Student: The target is the regulatory protein RecX from Lachnospiraceae, possibly just one domain of it: MTVTDITEISKKKSKVFLDTDLCFALYKSELRTYRIEKNAEISQECYDTLMNEVLLKRAKLRCMNLLKSRDYTEYQLRIKLRQGVYPEEIIDAAIAYVASYGYVNDFRYAQNYIEYAGNTKSRRQIENSLASKGVSKDTIEHAYEQCSEEDSVTAEEELIHRLLEKKHFDREHATYEECQKMIGFLYRRGFVPDKIYKAVGRCEE

The starting binder is a nanobody: EVQLVESGGGLVQTGDSLRLSCAASGSTSDIMQMAWFRQAPGKQRELVARVILRGYADYADFAKVRFTISRDTAKQTVYLQMSSLRPEDTAVYYCAVPPLLTEYWGQGTQVTVSS

Predicted structure:
């Protein structure tokens, strides 16, 4: 393999490009240690050392340091590692490593998020948030299957009632226009029509 | 830099309960997981249960119903509550901090369950 380019990222780091279209970041001290220069040939032995002894170890440590501060999804970790200019096979191996010890787990992430957010967000809002964080549709569905359906239904109905109370909605004295506004508000927040109409009424003048 | 000390093992009868403790000392601020493993004579060491940072617990299938792992983060101590013990639970039980870079193990505590 041949180094085709080296570009500076910072005072301490450079991006190394290989003729195999692979790129990765090294510290400038590592460039000196492994004699990495533009147009230099890299032996298979040197390449394997860089991948397995330098980059993989660093990627694992990066994942662990991130996970110490808070929970992440696998997708969120992947994004963080891409920002560090790690090859995809190194990212895959580092994520597999931390997943094998249970440090990252998308199902657990989804369960905790549903529990945390269920008092303030509709199911649709929660599903959209989890999807944007890279949690698969199957994992989201599985996480909801572990919740009691009775408890989930009750929590959402209670949320609607709290929102009505916060908005000072009076079902018995509301005008047609007030009812229609409230129905629209709840629909835009992701509540299902059945529960909306149960709480607000159908607004028949 | 982490020292692990197990306690609470002993000889019990089938159906008894036993509580194991493991105290961590030294550089404990980076501990993300504490785990219990066991090794029966002539067998490989196997995971029993682990507790991960923020309280998530994970169990081997044989332990899922009968054993409970818990952690006291103020004391940096992990517990294994074992119920309905069986002769096949006879083993040396080890406390472990799985690798960040370096794996730490306790010396083990013997649990013997008689018929």

How does it sit on the target?

Tutor: The structures and binding changes here are all computed, not measured. Numbering runs sequentially along each chain, not by an antibody scheme.

In the binder's CDR1, D30 forms a salt bridge with target K68, while M32 lies against target M64, L67, K68 and Y103. CDR2 reaches the target's loop residues, with I52 on G102 and Y103, and R54 on R70 and D71. CDR3 meets the target's helical residues K57, M64, Y97 and Y101. This design is our first reference.

Student: Binder L53 rests against target K68. How does binding shift, if at all, with L53Y?

Tutor: It is predicted to shift downward. The candidate has no reliable pose, so its contacts can't tell us why.

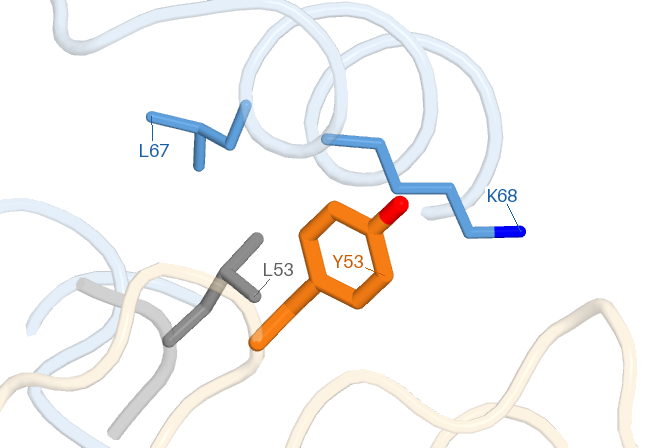
L53Y near target L67 and K68, with the old side chain gray, the new one orange and target residues blue. Dashes in these pictures mark polar contacts in a single prediction; the description keeps to bonds found in a majority of the models.

Student: Binder Y56 lies against target R108. Could Y56R boost binding?

Tutor: No, predicted binding falls. No dependable pose emerges, though placing one arginine beside another could cause repulsion.

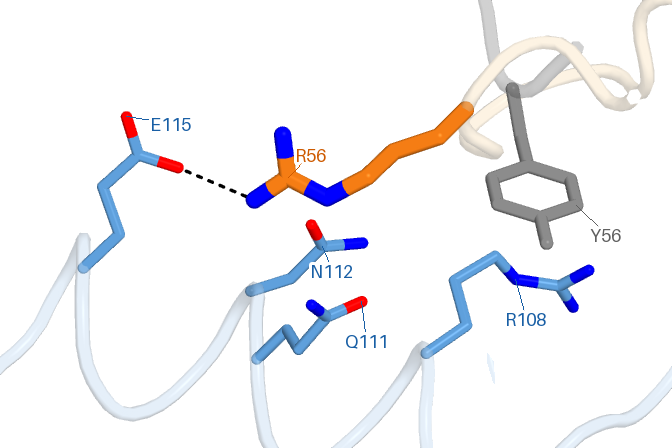
Y56R with target R108, Q111, N112 and E115.

Student: Back at binder L53, beside target K68, should I prioritize L53P?

Tutor: No, binding is expected to fall, and the pose is again uncertain. Proline may distort the loop. Since tyrosine also loses, leucine's size and shape may suit this spot.

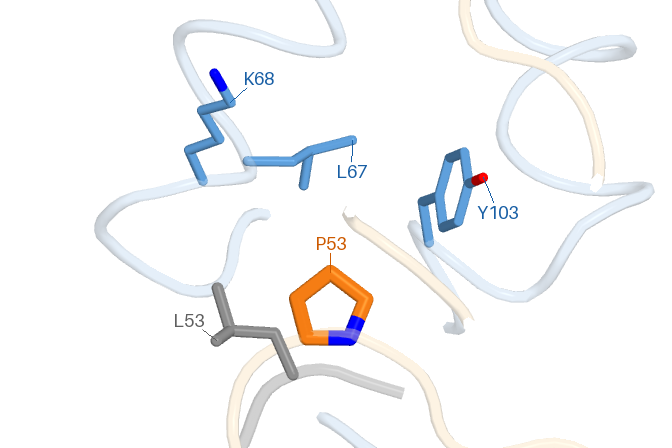
L53P with target L67, K68 and Y103.

Student: Binder P98 sits against target Y101. What does P98D do to affinity?

Tutor: It leaves predicted affinity about level, so the reference stays. The aspartate only grazes target M64 and Y103. Binder Q33 trades its hydrogen bond to target Y101 for one to Y103, and binder M32 loses target L67. These changes may roughly cancel.

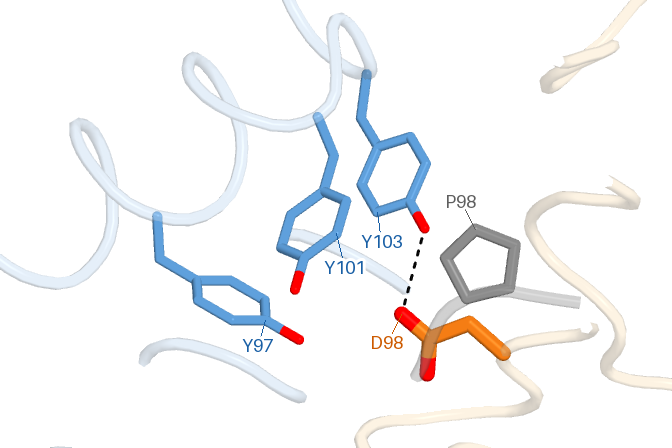
P98D with target Y97, Y101 and Y103.

Student: Binder Q33 hydrogen-bonds to the backbone of target Y101 and touches Y103. Which way does Q33M move binding?

Tutor: Upward, in the prediction, making this the new reference. Methionine gives up the hydrogen bond but lies against both tyrosines, and binder L100 gains contact with target Y97. A flexible, nonpolar side chain plausibly suits this aromatic patch better than an amide.

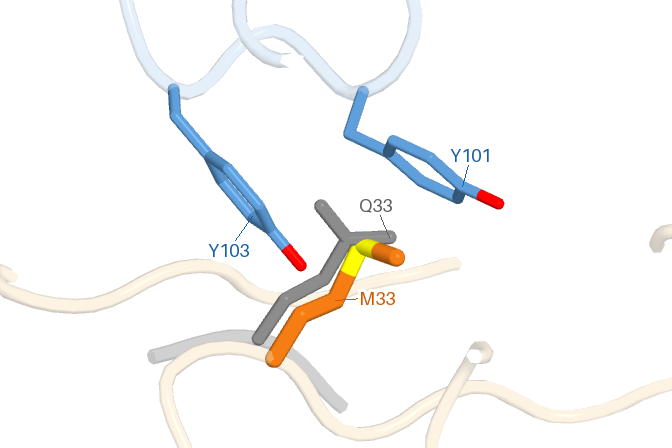
Q33M with target Y101 and Y103.

Student: Binder P99 touches target Y101, and its backbone hydrogen-bonds to target Y97. Could P99V strengthen binding?

Tutor: Yes, the predicted gain is large, and the mutation joins Q33M in the reference. The valine itself makes no lasting target contact. However, binder L101 gains target K60 and Y97, and binder E103 hydrogen-bonds to target Y101. Binder L100 loses target K60 and Y97, and binder Y56 loses its packing against target N112. Removing proline's backbone constraint may let CDR3 settle more favorably.

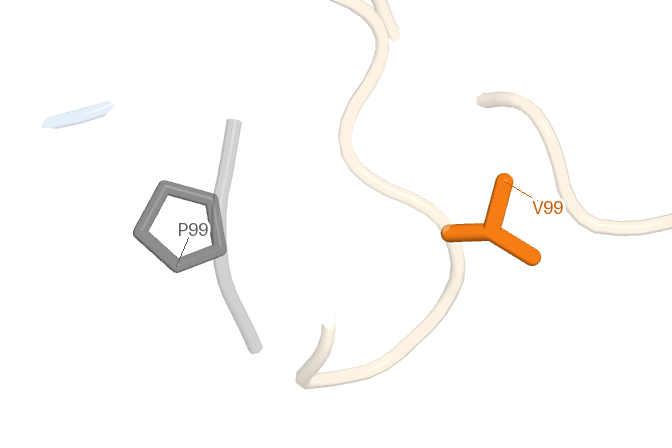
P99V, with the old binder laid onto the new pose and no target residue close enough to draw.

Student: Binder Y56 now hydrogen-bonds to target D71 and N112 and lies against D71 and R108. Is Y56Q worth prioritizing?

Tutor: No, modelled binding falls. Glutamine keeps the R108 contact but makes neither hydrogen bond, and binder R54 loses its salt bridge to target D71. Glutamine probably lacks the reach of tyrosine's rigid ring and hydroxyl.

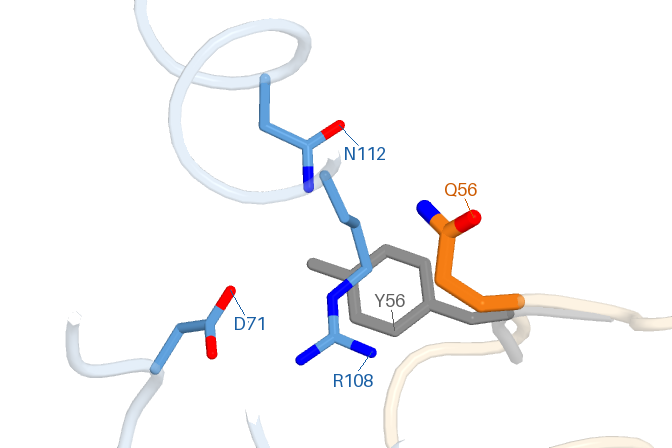
Y56Q with target D71, R108 and N112.

Student: Binder P98 still rests on target Y101. How does P98R affect affinity?

Tutor: It raises predicted affinity, so the reference now carries Q33M, P99V and P98R. Arginine lies along target Y101 and hydrogen-bonds to both Y97 and Y101. Binder L100 and L101 gain target M64, although binder M33 and E103 lose their contacts with target Y101. Arginine's length and hydrogen-bond donors may supply what aspartate lacks, though that candidate comes from an earlier reference.

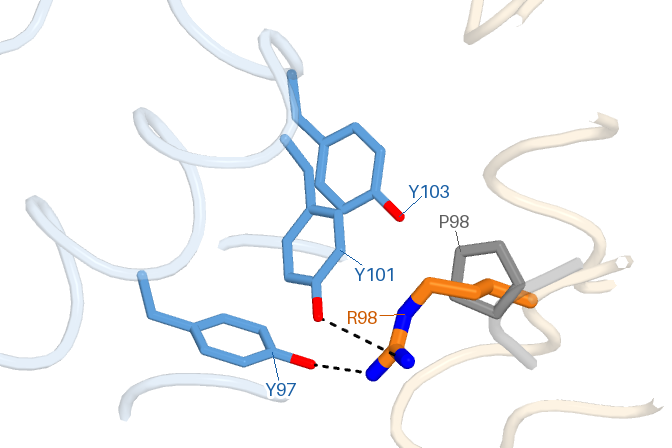
P98R with target Y97, Y101 and Y103.

Student: Binder R50 lies against target Y101 and hydrogen-bonds to its backbone. Does binding shift with R50Y?

Tutor: The computed shift is downward. The new tyrosine hardly reaches target Y101, although binder M33 regains contact there. Losing arginine's backbone hydrogen bond and close packing is the likely cost.

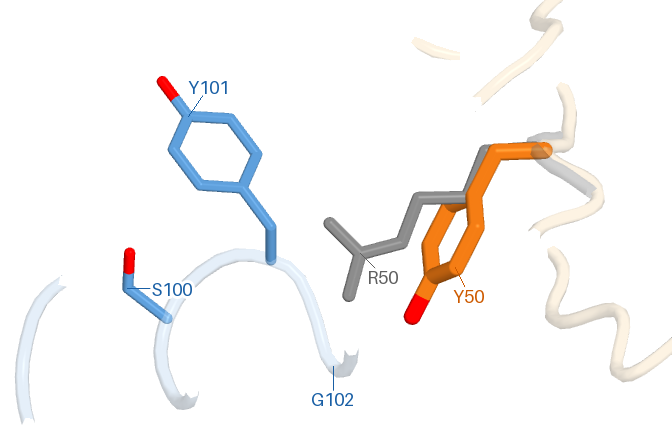
R50Y with target S100, Y101 and G102.

Student: Binder I52 fits against target G102 and Y103. Could I52L improve binding?

Tutor: No, predicted binding stays about level, and the reference keeps isoleucine. Leucine holds both contacts, while binder L53 loses target L67. The site seems to tolerate another aliphatic residue of the same size.

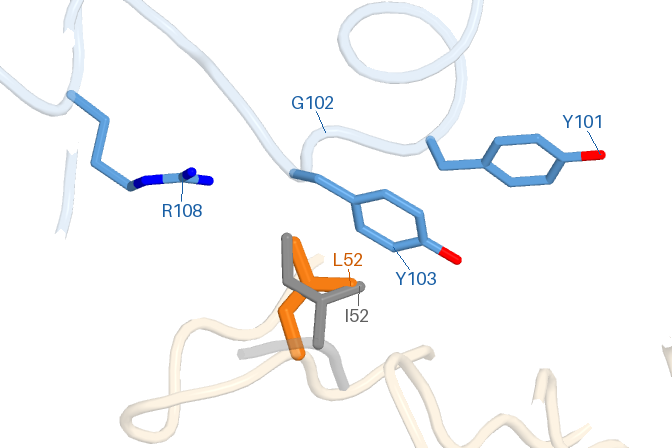
I52L with target Y101, G102, Y103 and R108.

Student: Binder L100 contacts target L61 and M64. Should L100I be high on my list?

Tutor: No, expected binding drops. Isoleucine only brushes target L61, M64 and Y97, and binder R54 ends up near the like-charged target R108. Branching closer to the backbone may keep isoleucine from settling into this hydrophobic patch.

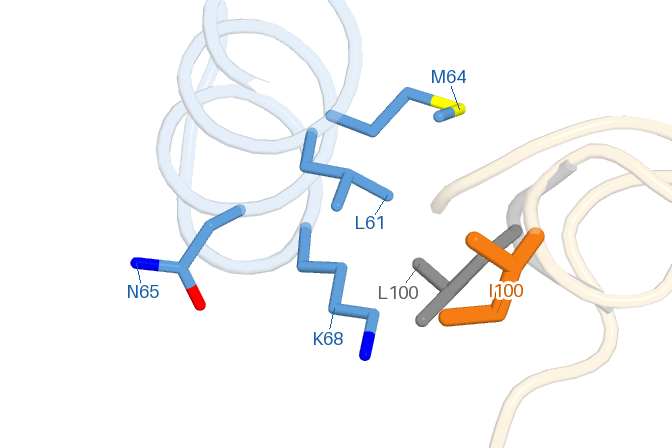
L100I with target L61, M64, N65 and K68.

Student: Binder Y56 still bonds to target D71 and N112 and rests on R108. What does Y56S do to affinity?

Tutor: It sharply reduces predicted affinity. Serine makes neither hydrogen bond and scarcely meets R108, while binder R50 loses its hold on target Y101. A hydroxyl alone appears insufficient without the ring that positions it and provides packing surface.

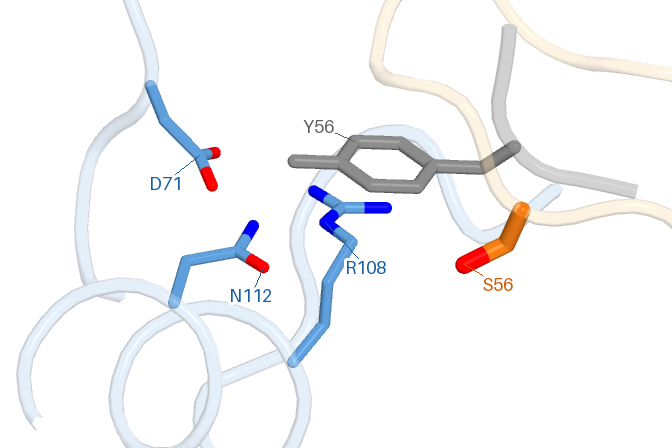
Y56S with target D71, R108 and N112.

Student: With binder I52 against target G102 and Y103, how does binding respond to I52F?

Tutor: It shifts far downward in the prediction. Phenylalanine touches the same residues, but its neighbors rearrange. Binder M32, R50 and L53 lose packing against target Y103, Y101 and L67, respectively. Binder M32 gains target L67 and binder R98 bonds to target Y103, apparently without compensating. The ring may be too bulky so near the target's backbone.

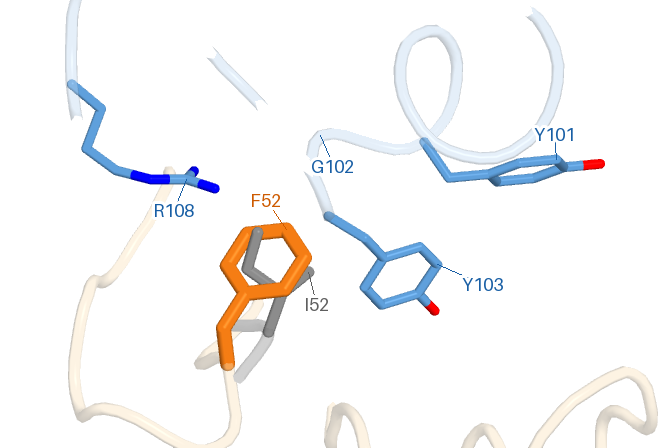
I52F with target Y101, G102, Y103 and R108.

Student: Binder S29 only grazes target K68. Could S29T boost binding?

Tutor: No, modelled binding is about the same, so the reference stands. Threonine also just skims K68, suggesting that this position is too peripheral for an extra methyl group to matter.

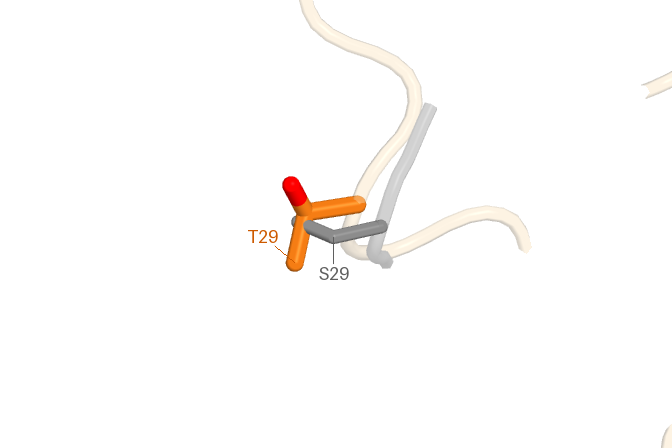
S29T, with no target residue close enough to draw.

Student: Should I prioritize I52Y, at that same binder contact with target G102 and Y103?

Tutor: No, predicted binding falls steeply. There is no trustworthy pose to inspect, but the result fits the idea of a size limit: leucine is tolerated, and both aromatics fare badly.

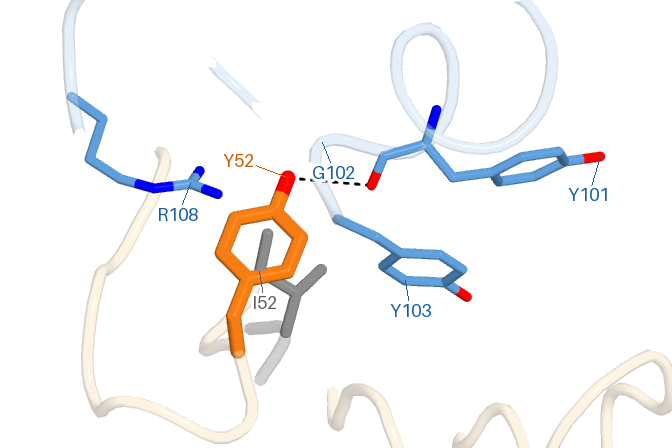
I52Y with target Y101, G102, Y103 and R108.

Student: Binder D30 makes a salt bridge with target K68. What happens to affinity with D30Q?

Tutor: Computed affinity hardly changes, and the reference keeps aspartate. Glutamine hydrogen-bonds to K68, so a neutral polar partner seems sufficient. Among the shifts elsewhere, binder L53 gains target Y103 and binder L100 loses target M64.

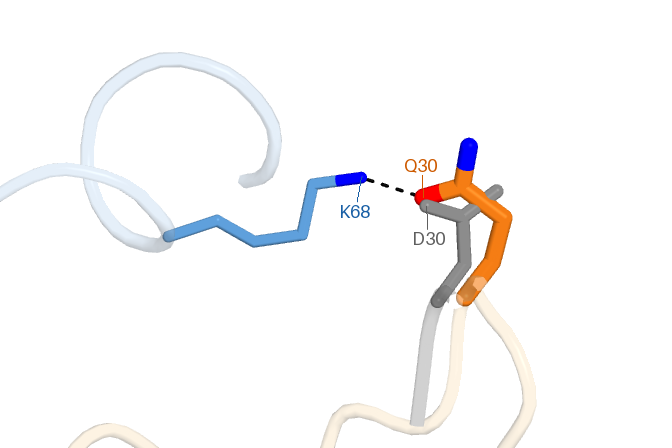
D30Q with target K68.

Student: Binder R54 hydrogen-bonds to the backbone of target L67, lies against R70 and D71, and forms a salt bridge with D71. How does binding shift with R54G?

Tutor: It is predicted to drop greatly. Glycine keeps no stable contact, and binder Y56 also loses its hydrogen bond to target D71. Arginine probably both anchors CDR2 and helps position that tyrosine, and glycine may also loosen the loop.

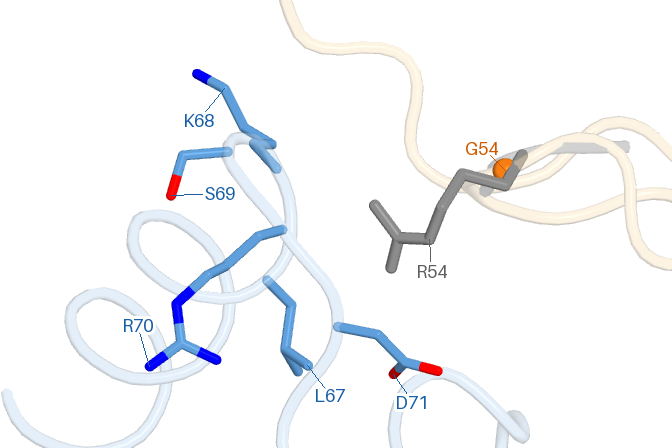
R54G with target L67, K68, S69, R70 and D71.

Student: Which design comes out best overall?

Tutor: The one carrying Q33M, P98R and P99V. It has a confidently modelled interface and far better predicted binding than the start. Its sequence is: EVQLVESGGGLVQTGDSLRLSCAASGSTSDIMMMAWFRQAPGKQRELVARVILRGYADYADFAKVRFTISRDTAKQTVYLQMSSLRPEDTAVYYCAVRVLLTEYWGQGTQVTVSS

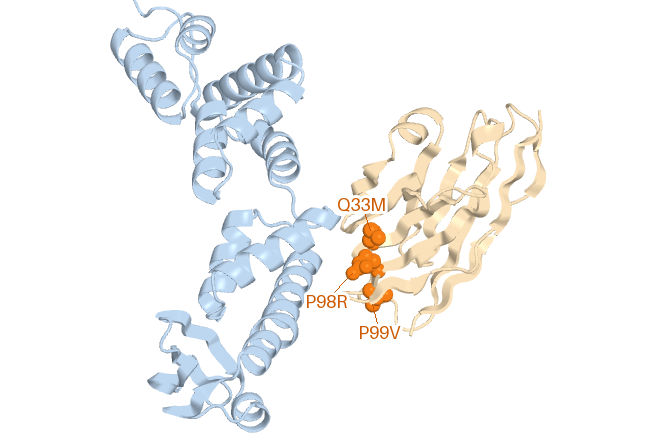
The whole final complex, with the target pale blue, the binder pale orange and side chains that differ from the start as orange spheres.

Student: So what does this target want from a binder?

Tutor: In CDR2, the predictions favor long side chains that both pack and hydrogen-bond: R54 at target L67 and D71, Y56 at target D71, R108 and N112, and R50 at target Y101. Between them, they favor medium-sized aliphatic residues, with isoleucine or leucine at binder position 52 and leucine at 53.

In CDR3, they favor arginine at 98 for target Y97 and Y101, and valine over proline at 99, probably for loop shape. Binder L100 and L101 cover the hydrophobic patch at target L61 and M64. In CDR1, M32 also meets target M64, methionine is preferred to glutamine at 33, and position 30 can offer target K68 either aspartate or glutamine.

Above all, the predictions argue against aromatics at binder position 52 and against stripping R54 or Y56 down to a small residue. They also disfavor arginine or glutamine at 56, tyrosine at 50, tyrosine or proline at 53, and isoleucine at 100.